Engineer: The target is the ISL3 family transposase ISLasa4c from Lactobacillaceae, an enzyme of the kind that moves DNA segments; the sequence shown may be only one domain of it.
Target sequence: MIHEIFPQALIIADRFHVVTQAYRALNLVRTQTMKQAGQGSHNARALKHYWKLLTKDSTKLDFKTYRKSRNFRNMQLCEQDIVERLLNMSSALRQAYVYYQTLLQAVQQRDPRLLESLTRSAAGMPEPIKKTNRTLRKHLQEIKNSFQTTFSNGPVEGTNNKIKAIKKTAYGFRNFENFRLRLLIELKNSYVSLNFHNHIKKAAHSIQEQAA
Starting binder, a nanobody: QVQLVETGGGLVQTGGSLRLSCKASGRTALVFAMGWFRQAPGKERDFVAKILWVLDIPTYADSVKGRFTISRDNASNMVYLLMNNLKPEDTAVYYCAADRKLRLRSNSEKYYNYWGQGTQVTVSS

A model of the two together, with the target as the first chain:
């Protein structure tokens, strides 16, 4: 019953879960790279200091503003230079970074072909990335289908604000089922009649097409 | 810091095939993507294909989809462009390029930092 009423909420939760898992996977590989470099080493300190640049959307990295970079012998470096230097420290870190950034772009641009190609590119990747890829493959068709839909605000504008608030807390959730349950509960109280009505229309249309 | 050398160009009849090769040397660990562009006389350099180096994900210009295949060989630092069913409009100088910028979406030549010297491909009637 709840799954029939909140199909859009489940699609949103699936996309958040995969992106959040990829984010955590990248950070796990970063900390593993820090440990391999040695406690207190130059590379470990740089990886610790610049962790936000590694998780930043790569299309938004600055490549024009040069600043003195204490972690790199006071060289004048832009954000893109810093990221390149971090990624050169470990092939595993570079693999995780590229996977994460490609996933982010595929979801943001609603690109089903890039997303599908990404699922086939995890061979030889660090284990945290392979785990993320298995989750992506499990939900691949639902996420791809969601790229073709447009969500309407309609008469349930208050529900849209609740969705935005839940999205803002999503990065704190480590348990996908708790996030999914919270999302369904919040939307059930505010969005039930609209989603239920739309679900019934889609089901009736699908039955009619199959009978023809 | 990255050097690119193309080979495999030449003259071929319409409907024929060629395989271009690009050898990458130097600091190739900093390369994010490699690709092919082409330039006909009097025209701008056009995107043909690229491959994300780490992920092996190819991208093609619409004009070559289904006819051209880009691939790479990590062991040899080679990138290949297999061109099938060639047409006279495919006649151009083909350039190998390497991208060290992390802007994954764009196929624009401005995001490629390293270029080969080019190899001529001529498709005759």
């Amino acid at each position: 019953m709840i799954h029939e009423i909140f199909p859009q909420a489940l699609i949103i939760a699936d996309r958040f879960h995969v992106v959040t898992q990829a984010y955590r996977a990248l950070n796990l590989v970063r900390t593993q790279t820090m440990k391999q470099a040695g406690q207190g080493s130059h590379n470990a300190r740089a990886l610790k200091h610049y962790w936000k640049l590694l998780t930043k959307d790569s299309t938004k990295l600055d490549f024009k503003t040069y600043r003195k970079s204490r972690n790199f012998r006071n060289m004048q470096l832009c954000e893109q230079d810093i990221v390149e230097r971090l990624l050169n420290m470990s092939s595993a870190l570079r693999q995780a970074y590229v996977y994460y950034q490609t996933l982010l772009q595929a979801v943001q641009q609603r690109d089903p072909r890039l997303l599908e190609s990404l699922t086939r590119s995890a061979a030889g990747m660090p284990e945290p990335i392979k785990k993320t890829n298995r989750t992506l493959r499990k939900h691949l068709q639902e996420i791809k289908n969601s790229f073709q839909t447009t969500f309407s605000n309609g008469p349930v504008e208050g529900t849209n604000n609740k969705i935005k608030a839940i999205k803002k807390t999503a990065y704190g959730f480590r348990n996908f089922e708790n996030f999914r349950l919270r999302l369904l509960i919040e939307l059930k109280n505010s969005y039930v009649s609209l989603n239920f009505h739309n679900h019934i229309k889609k089901a009736a249309h699908s039955i009619q097409e199959q009978a023809a | 810091q990255v050097q690119l050398v193309e080979t495999g160009g030449g003259l071929v009849q319409t409907g024929g095939s060629l395989r271009l090769s690009c050898k990458a040397s130097g600091r190739t660990a900093l390369v994010f993507a490699m690709g092919w562009f082409r330039q006909a006389p009097g025209k701008e350099r056009d995107f043909v294909a690229k491959i994300l180096w780490v992920l092996d994900i190819p991208t093609y210009a619409d004009s070559v989809k289904g006819r051209f295949t880009i691939s790479r060989d990590n062991a040899s630092n080679m990138v290949y462009l297999l061109m099938n069913n060639l047409k006279p409009e495919d006649t151009a100088v083909y350039y190998c390029a390497a991208d060290r910028k992390l802007r994954l979406r764009s196929n624009s030549e401005k995001y490629y930092n390293y270029w080969g010297q080019g190899t001529q491909v001529t498709v005759s009637s």
How does the starting design sit?

Analyst: Nothing here has been measured in a binding experiment: the structures and the effects of every swap are all computed. Numbering simply runs along each chain, not by an antibody scheme. In the model, the nanobody lies on a mostly helical face of the target. From CDR1, binder A29 and V31 make backbone H-bonds to target R94, while L30 touches N88 and F32 touches V98. From CDR2, V54 rests on R94, Q95 and V98, L55 on V98, T102 and S121, and I57 on L114, S117 and L118. In CDR3, R100 forms a salt bridge with target E84, L102 sits against V83 and Y97, and R105 reaches Q109.

Engineer: Start with CDR1. What does L30->I do?

Analyst: This swap is predicted to be harmless, with no real change, so the starting design remains the running best. Binder L30 touches target N88; I30 leans on E84 instead. The likely reason is that the two side chains are similarly sized and equally greasy.

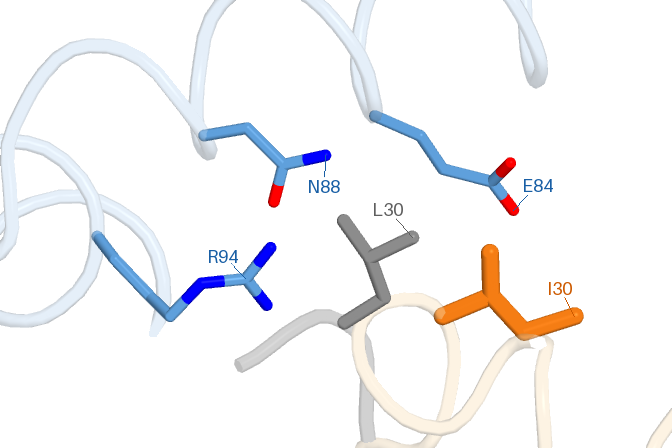
Close-up of binder swap L30->I, old side chain gray and new one orange, with target residues E84, N88 and R94 in blue. Throughout, dashed lines are the polar contacts of just the one model drawn; the text counts only contacts that most of the models share.

Engineer: Now CDR2, with V54->D on the starting design.

Analyst: The calculation favors it by a large margin, and this mutant becomes the running best. V54 lies against target R94, Q95 and V98. D54 gives up Q95 but keeps the other two and adds a salt bridge with R94. The gain probably comes from placing a negative charge beside a positive one that valine leaves unanswered.

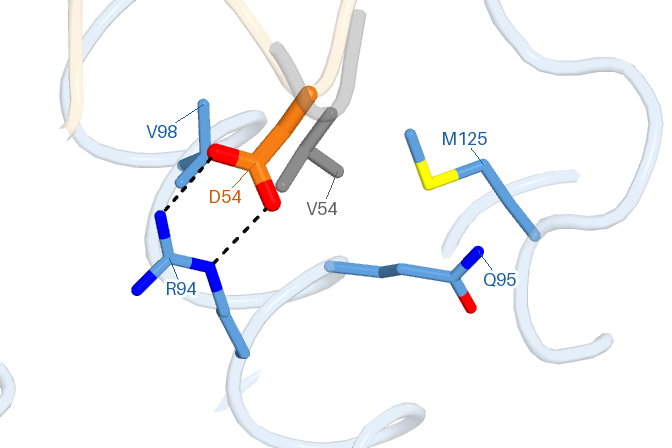
Close-up of binder swap V54->D, with target residues R94, Q95, V98 and M125.

Engineer: Keep D54 and make four swaps together: A29->S, V31->I, L104->V and R105->H.

Analyst: The modelled interface plainly improves, and all four swaps carry forward. S29 keeps the backbone H-bond to target R94 and adds a side-chain one to N88. H105 still touches Q109, and now also Q105, with an H-bond to D111. I31 and V104 keep the contacts of the residues they replace. The new polar contacts may account for the gain, but no single swap can be credited.

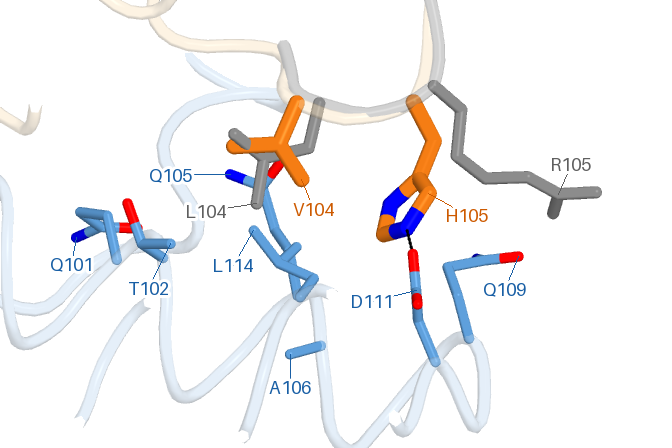
Close-up of binder swaps L104->V and R105->H, with target residues Q101, T102, Q105, A106, Q109, D111 and L114.

Engineer: On that running best, try L30->I, D54->M, L102->F and R103->F.

Analyst: This group is predicted to diminish binding, plainly though not drastically, so the running best stays. M54 regains target Q95 but has no salt bridge with R94. F102 loses Y97 and picks up T102, F103 stays on T59, and I30 touches nothing consistently. Losing the charge pair is a plausible cause, but the swaps are not separated.

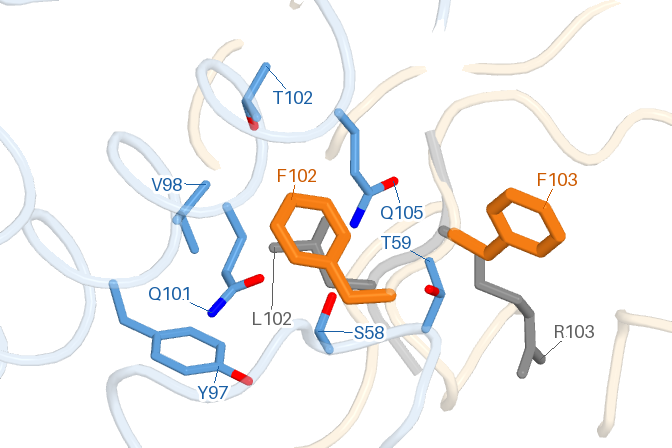
Close-up of binder swaps L102->F and R103->F, with target residues S58, T59, Y97, V98, Q101, T102 and Q105.

Engineer: What about L30->F alone?

Analyst: It makes no real difference in the calculation, and the running best is unchanged. Both L30 and F30 rest on target E84. Nearby, S29 loses its H-bond to N88 while R100 gains contact with Q80. An acidic neighbor probably offers little reward for extra greasy bulk.

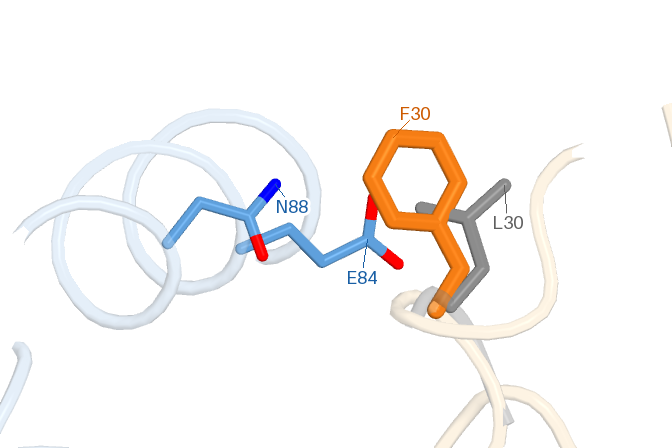
Close-up of binder swap L30->F, with target residues E84 and N88.

Engineer: And F32->Y?

Analyst: Predicted to be harmless; the running best holds. F32 lies against target L87, R94, Y97 and V98, and Y32 keeps all of these but Y97. The added hydroxyl finds no H-bond of its own, and the aromatic ring that does most of the touching is retained, which probably explains the even result.

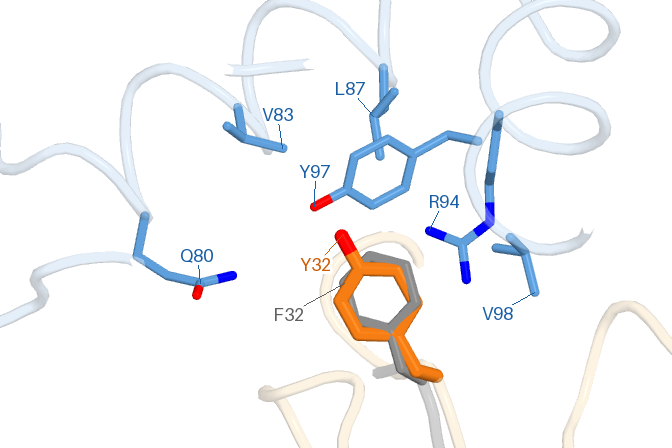
Close-up of binder swap F32->Y, with target residues Q80, V83, L87, R94, Y97 and V98.

Engineer: Next, a set: L55->V, K101->R, R103->S and N113->H.

Analyst: Taken together, these leave the prediction where it was, and none is carried forward. V55 loses target V98, T102 and L118 but keeps S121, including the backbone H-bond. R101 trades T59 and L61 for F63 while staying on Q80. S103 has only slight contact, and position 113 meets no target residue before or after. The contacts alone would suggest a loss, so they don't explain the tie.

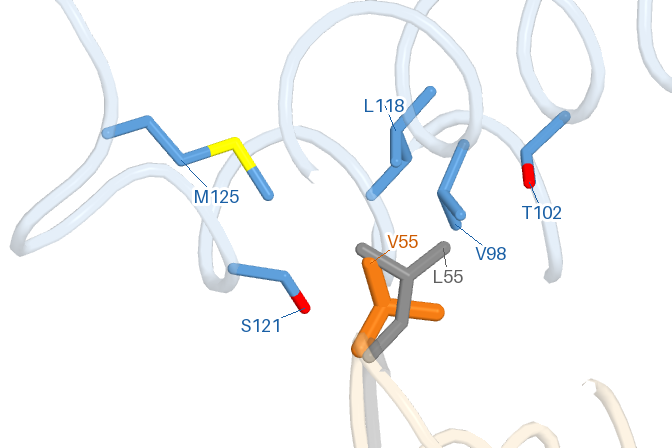
Close-up of binder swap L55->V, with target residues V98, T102, L118, S121 and M125.

Engineer: Try L55->F, L102->F and N113->H.

Analyst: The modelled interface deteriorates badly, and the running best stays. F55 gains target Y99 and M125 but loses T102 and the backbone H-bond to S121. F102 holds on to V98, Q101 and the backbone H-bond to S58, but loses Y97 and the backbone H-bond to Q105. Residue 113 still touches nothing. The larger rings may fit poorly, though the group doesn't show which one matters.

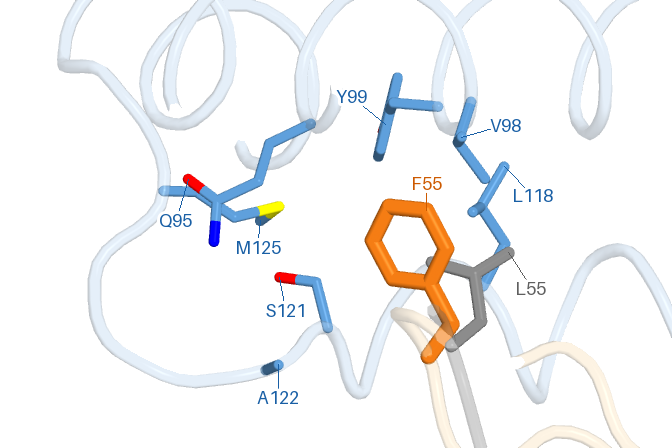
Close-up of binder swap L55->F, with target residues Q95, V98, Y99, L118, S121, A122 and M125.

Engineer: Then L55->M by itself?

Analyst: The calculation neither favors nor disfavors it, so L55 stays. M55 keeps target V98, T102, L118 and S121 and adds M125, but the backbone H-bond to S121 disappears. One greasy, flexible side chain replacing another is a likely reason for the small effect.

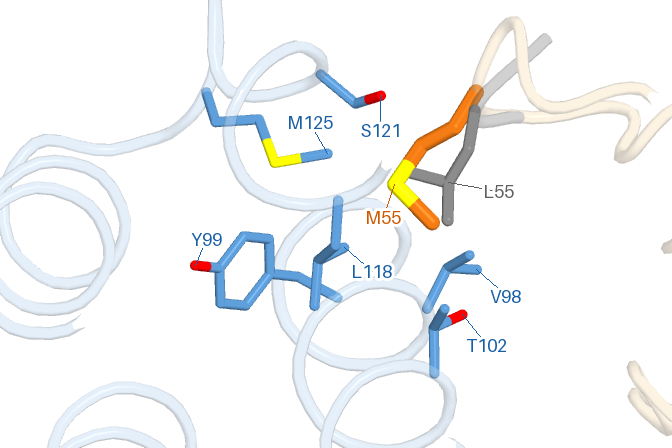
Close-up of binder swap L55->M, with target residues V98, Y99, T102, L118, S121 and M125.

Engineer: Now L30->S, A33->I and K101->R together.

Analyst: This mutant is predicted to boost binding, a plain gain, and becomes the running best. S30 only grazes target E84, I33 makes no direct contact, and R101 gives up T59, L61 and Q80 for F63. Elsewhere, the unchanged binder R27 now forms a salt bridge with E84, and L52 reaches V98 and T102. Those new contacts may outweigh the losses, but the three swaps can't be ranked.

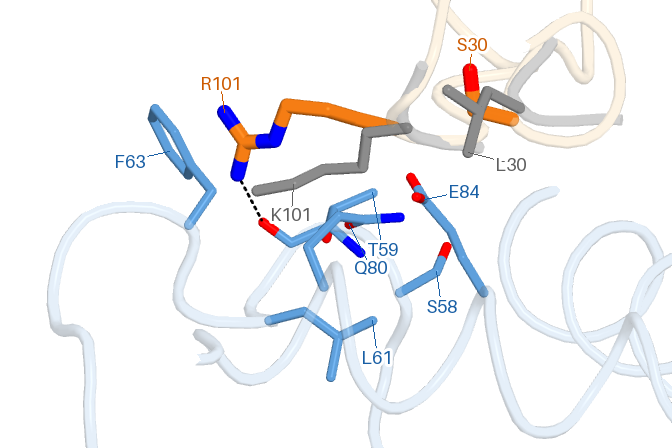
Close-up of binder swaps K101->R and L30->S, with target residues S58, T59, L61, F63, Q80 and E84.

Engineer: On the new running best, take R27->S, D54->Y, L55->A and I57->N.

Analyst: The calculation disfavors this set, by a plain margin, and nothing carries forward. S27 loses the salt bridges with target D81 and E84. Y54 still touches R94 and V98, but without the charge pairing. A55 is left with faint contact, and N57 swaps greasy contact for H-bonds at S117 and S121. Lost charge pairs and lost bulk both fit the result, with no way to divide the blame.

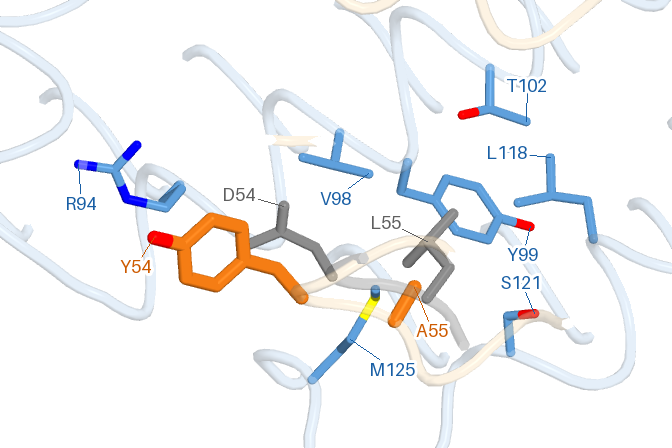
Close-up of binder swaps L55->A and D54->Y, with target residues R94, V98, Y99, T102, L118, S121 and M125.

Engineer: And L55->W alone?

Analyst: It comes out level, and the running best keeps L55. W55 loses target T102 and the backbone H-bond to S121. In return it touches Q95 and Y99, with a side-chain H-bond to the backbone of Q95. The broad new contact probably offsets what is lost.

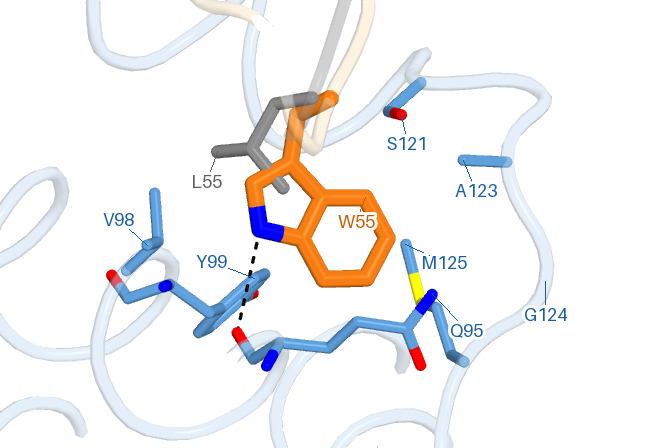
Close-up of binder swap L55->W, with target residues Q95, V98, Y99, S121, A123, G124 and M125.

Engineer: R100 carries a charge. What does R100->L do?

Analyst: Predicted to be harmless, with the running best unchanged. R100 has salt bridges with target D81 and E84; L100 has neither, and keeps only the backbone H-bond to Q80. The contacts don't explain why so visible a loss costs nothing.

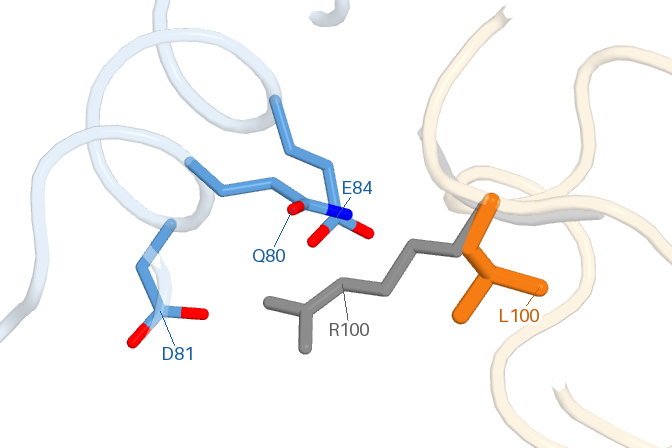
Close-up of binder swap R100->L, with target residues Q80, D81 and E84.

Engineer: Next, L102->H alone.

Analyst: This one is predicted to be strongly harmful, and the running best stays. L102 rests on target Y97, V98 and Q101, with backbone H-bonds to S58 and Q105. H102 keeps only Y97 and the S58 bond. Histidine is more polar than leucine, which probably suits it less to V98 and its surroundings. As the only swap, it carries the whole predicted loss.

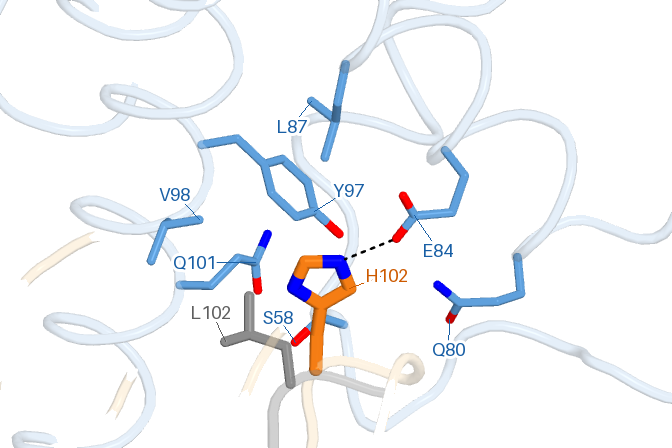
Close-up of binder swap L102->H, with target residues S58, Q80, E84, L87, Y97, V98 and Q101.

Engineer: Try an aromatic set: F32->W, L52->F, L55->Y and L102->Y.

Analyst: The modelled interface deteriorates by a large margin, so all four are dropped. W32 loses target R94 but meets Y97, and F52 loses V98 and T102. Y55 keeps only V98. Y102 gains an H-bond to T102 but loses Y97. Too much aromatic bulk at once is a reasonable guess; the individual shares are unknown.

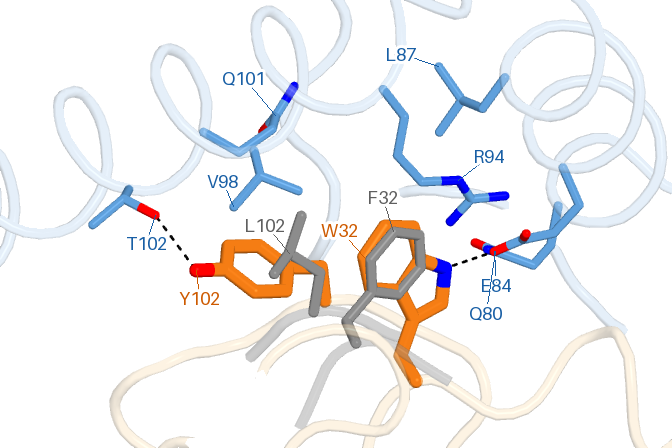
Close-up of binder swaps L102->Y and F32->W, with target residues Q80, E84, L87, R94, V98, Q101 and T102.

Engineer: What if R101 loses its side chain, R101->G?

Analyst: No meaningful change is predicted, and R101 stays in the running best. R101 lies on target F63, while G101 has only a trace of contact with F63 and Q80. The arginine side chain probably contributes little here.

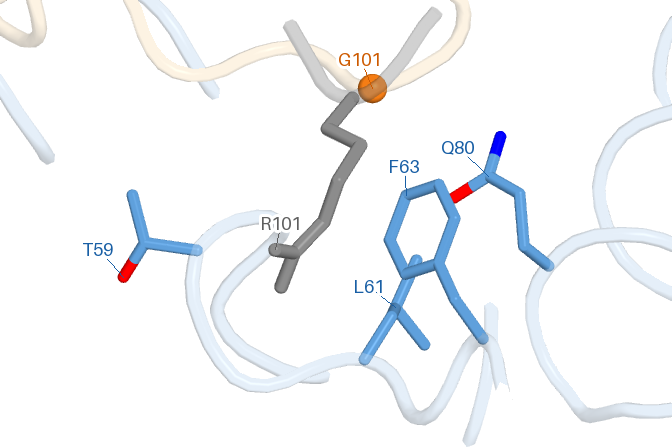
Close-up of binder swap R101->G, with target residues T59, L61, F63 and Q80.

Engineer: And R27->N, F32->W, L55->S and R101->F?

Analyst: The calculation disfavors this group heavily, and the running best stands. N27 loses the salt bridges with target D81 and E84, W32 keeps only L87, and S55 has just faint contact. F101 holds F63 and adds Q80. The missing charge pairs and shrunken greasy contact may both count, but the swaps aren't isolated.

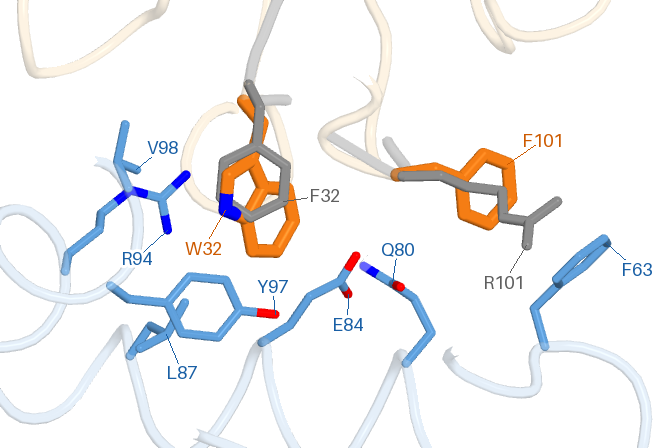
Close-up of binder swaps F32->W and R101->F, with target residues F63, Q80, E84, L87, R94, Y97 and V98.

Engineer: Which design is the overall best?

Analyst: It is the mutant that brought in S30, I33 and R101, on top of D54, S29, I31, V104 and H105. It is predicted to bind far better than the starting design.
Final sequence: QVQLVETGGGLVQTGGSLRLSCKASGRTSSIFIMGWFRQAPGKERDFVAKILWDLDIPTYADSVKGRFTISRDNASNMVYLLMNNLKPEDTAVYYCAADRRLRVHSNSEKYYNYWGQGTQVTVSS

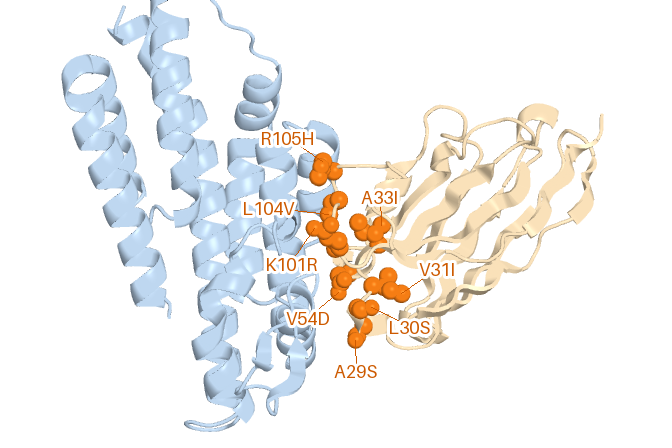
The whole final complex, target pale blue and binder pale orange, with side chains that differ from the start as orange spheres.

Engineer: So what does this target want from a binder?

Analyst: The predictions favor a greasy center with well-placed charge around it. At 102, keep leucine against target Y97, V98 and Q101: histidine alone is heavily disfavored, and phenylalanine and tyrosine appear only in losing groups. At 54, use aspartate to pair with R94; valine is clearly weaker, and the groups that replace the aspartate with methionine or tyrosine lose.

At 32, keep an aromatic ring. Tyrosine does as well as phenylalanine, while tryptophan occurs only in two badly losing groups, so caution is sensible but its own effect is unknown. Position 55 accepts methionine or tryptophan, and valine sits in a neutral group. Alanine, serine, phenylalanine and tyrosine there all come in losing groups, so their own effects remain open.

Charge is not equally valuable everywhere. R100 can become leucine at no predicted cost, despite its salt bridges. R27 also faces D81 and E84, and both groups that remove it lose, but neither isolates it. Position 101 tolerates lysine, arginine or glycine, and position 30 is similarly forgiving. S29, I31, V104 and H105 are favored as a set, not individually.

What to avoid, then, is a polar replacement for L102, the loss of D54's charge, and several bulky or shrinking swaps at once across the greasy contacts. One matter is untested: binder K65 sits near target R113, and two like charges generally repel.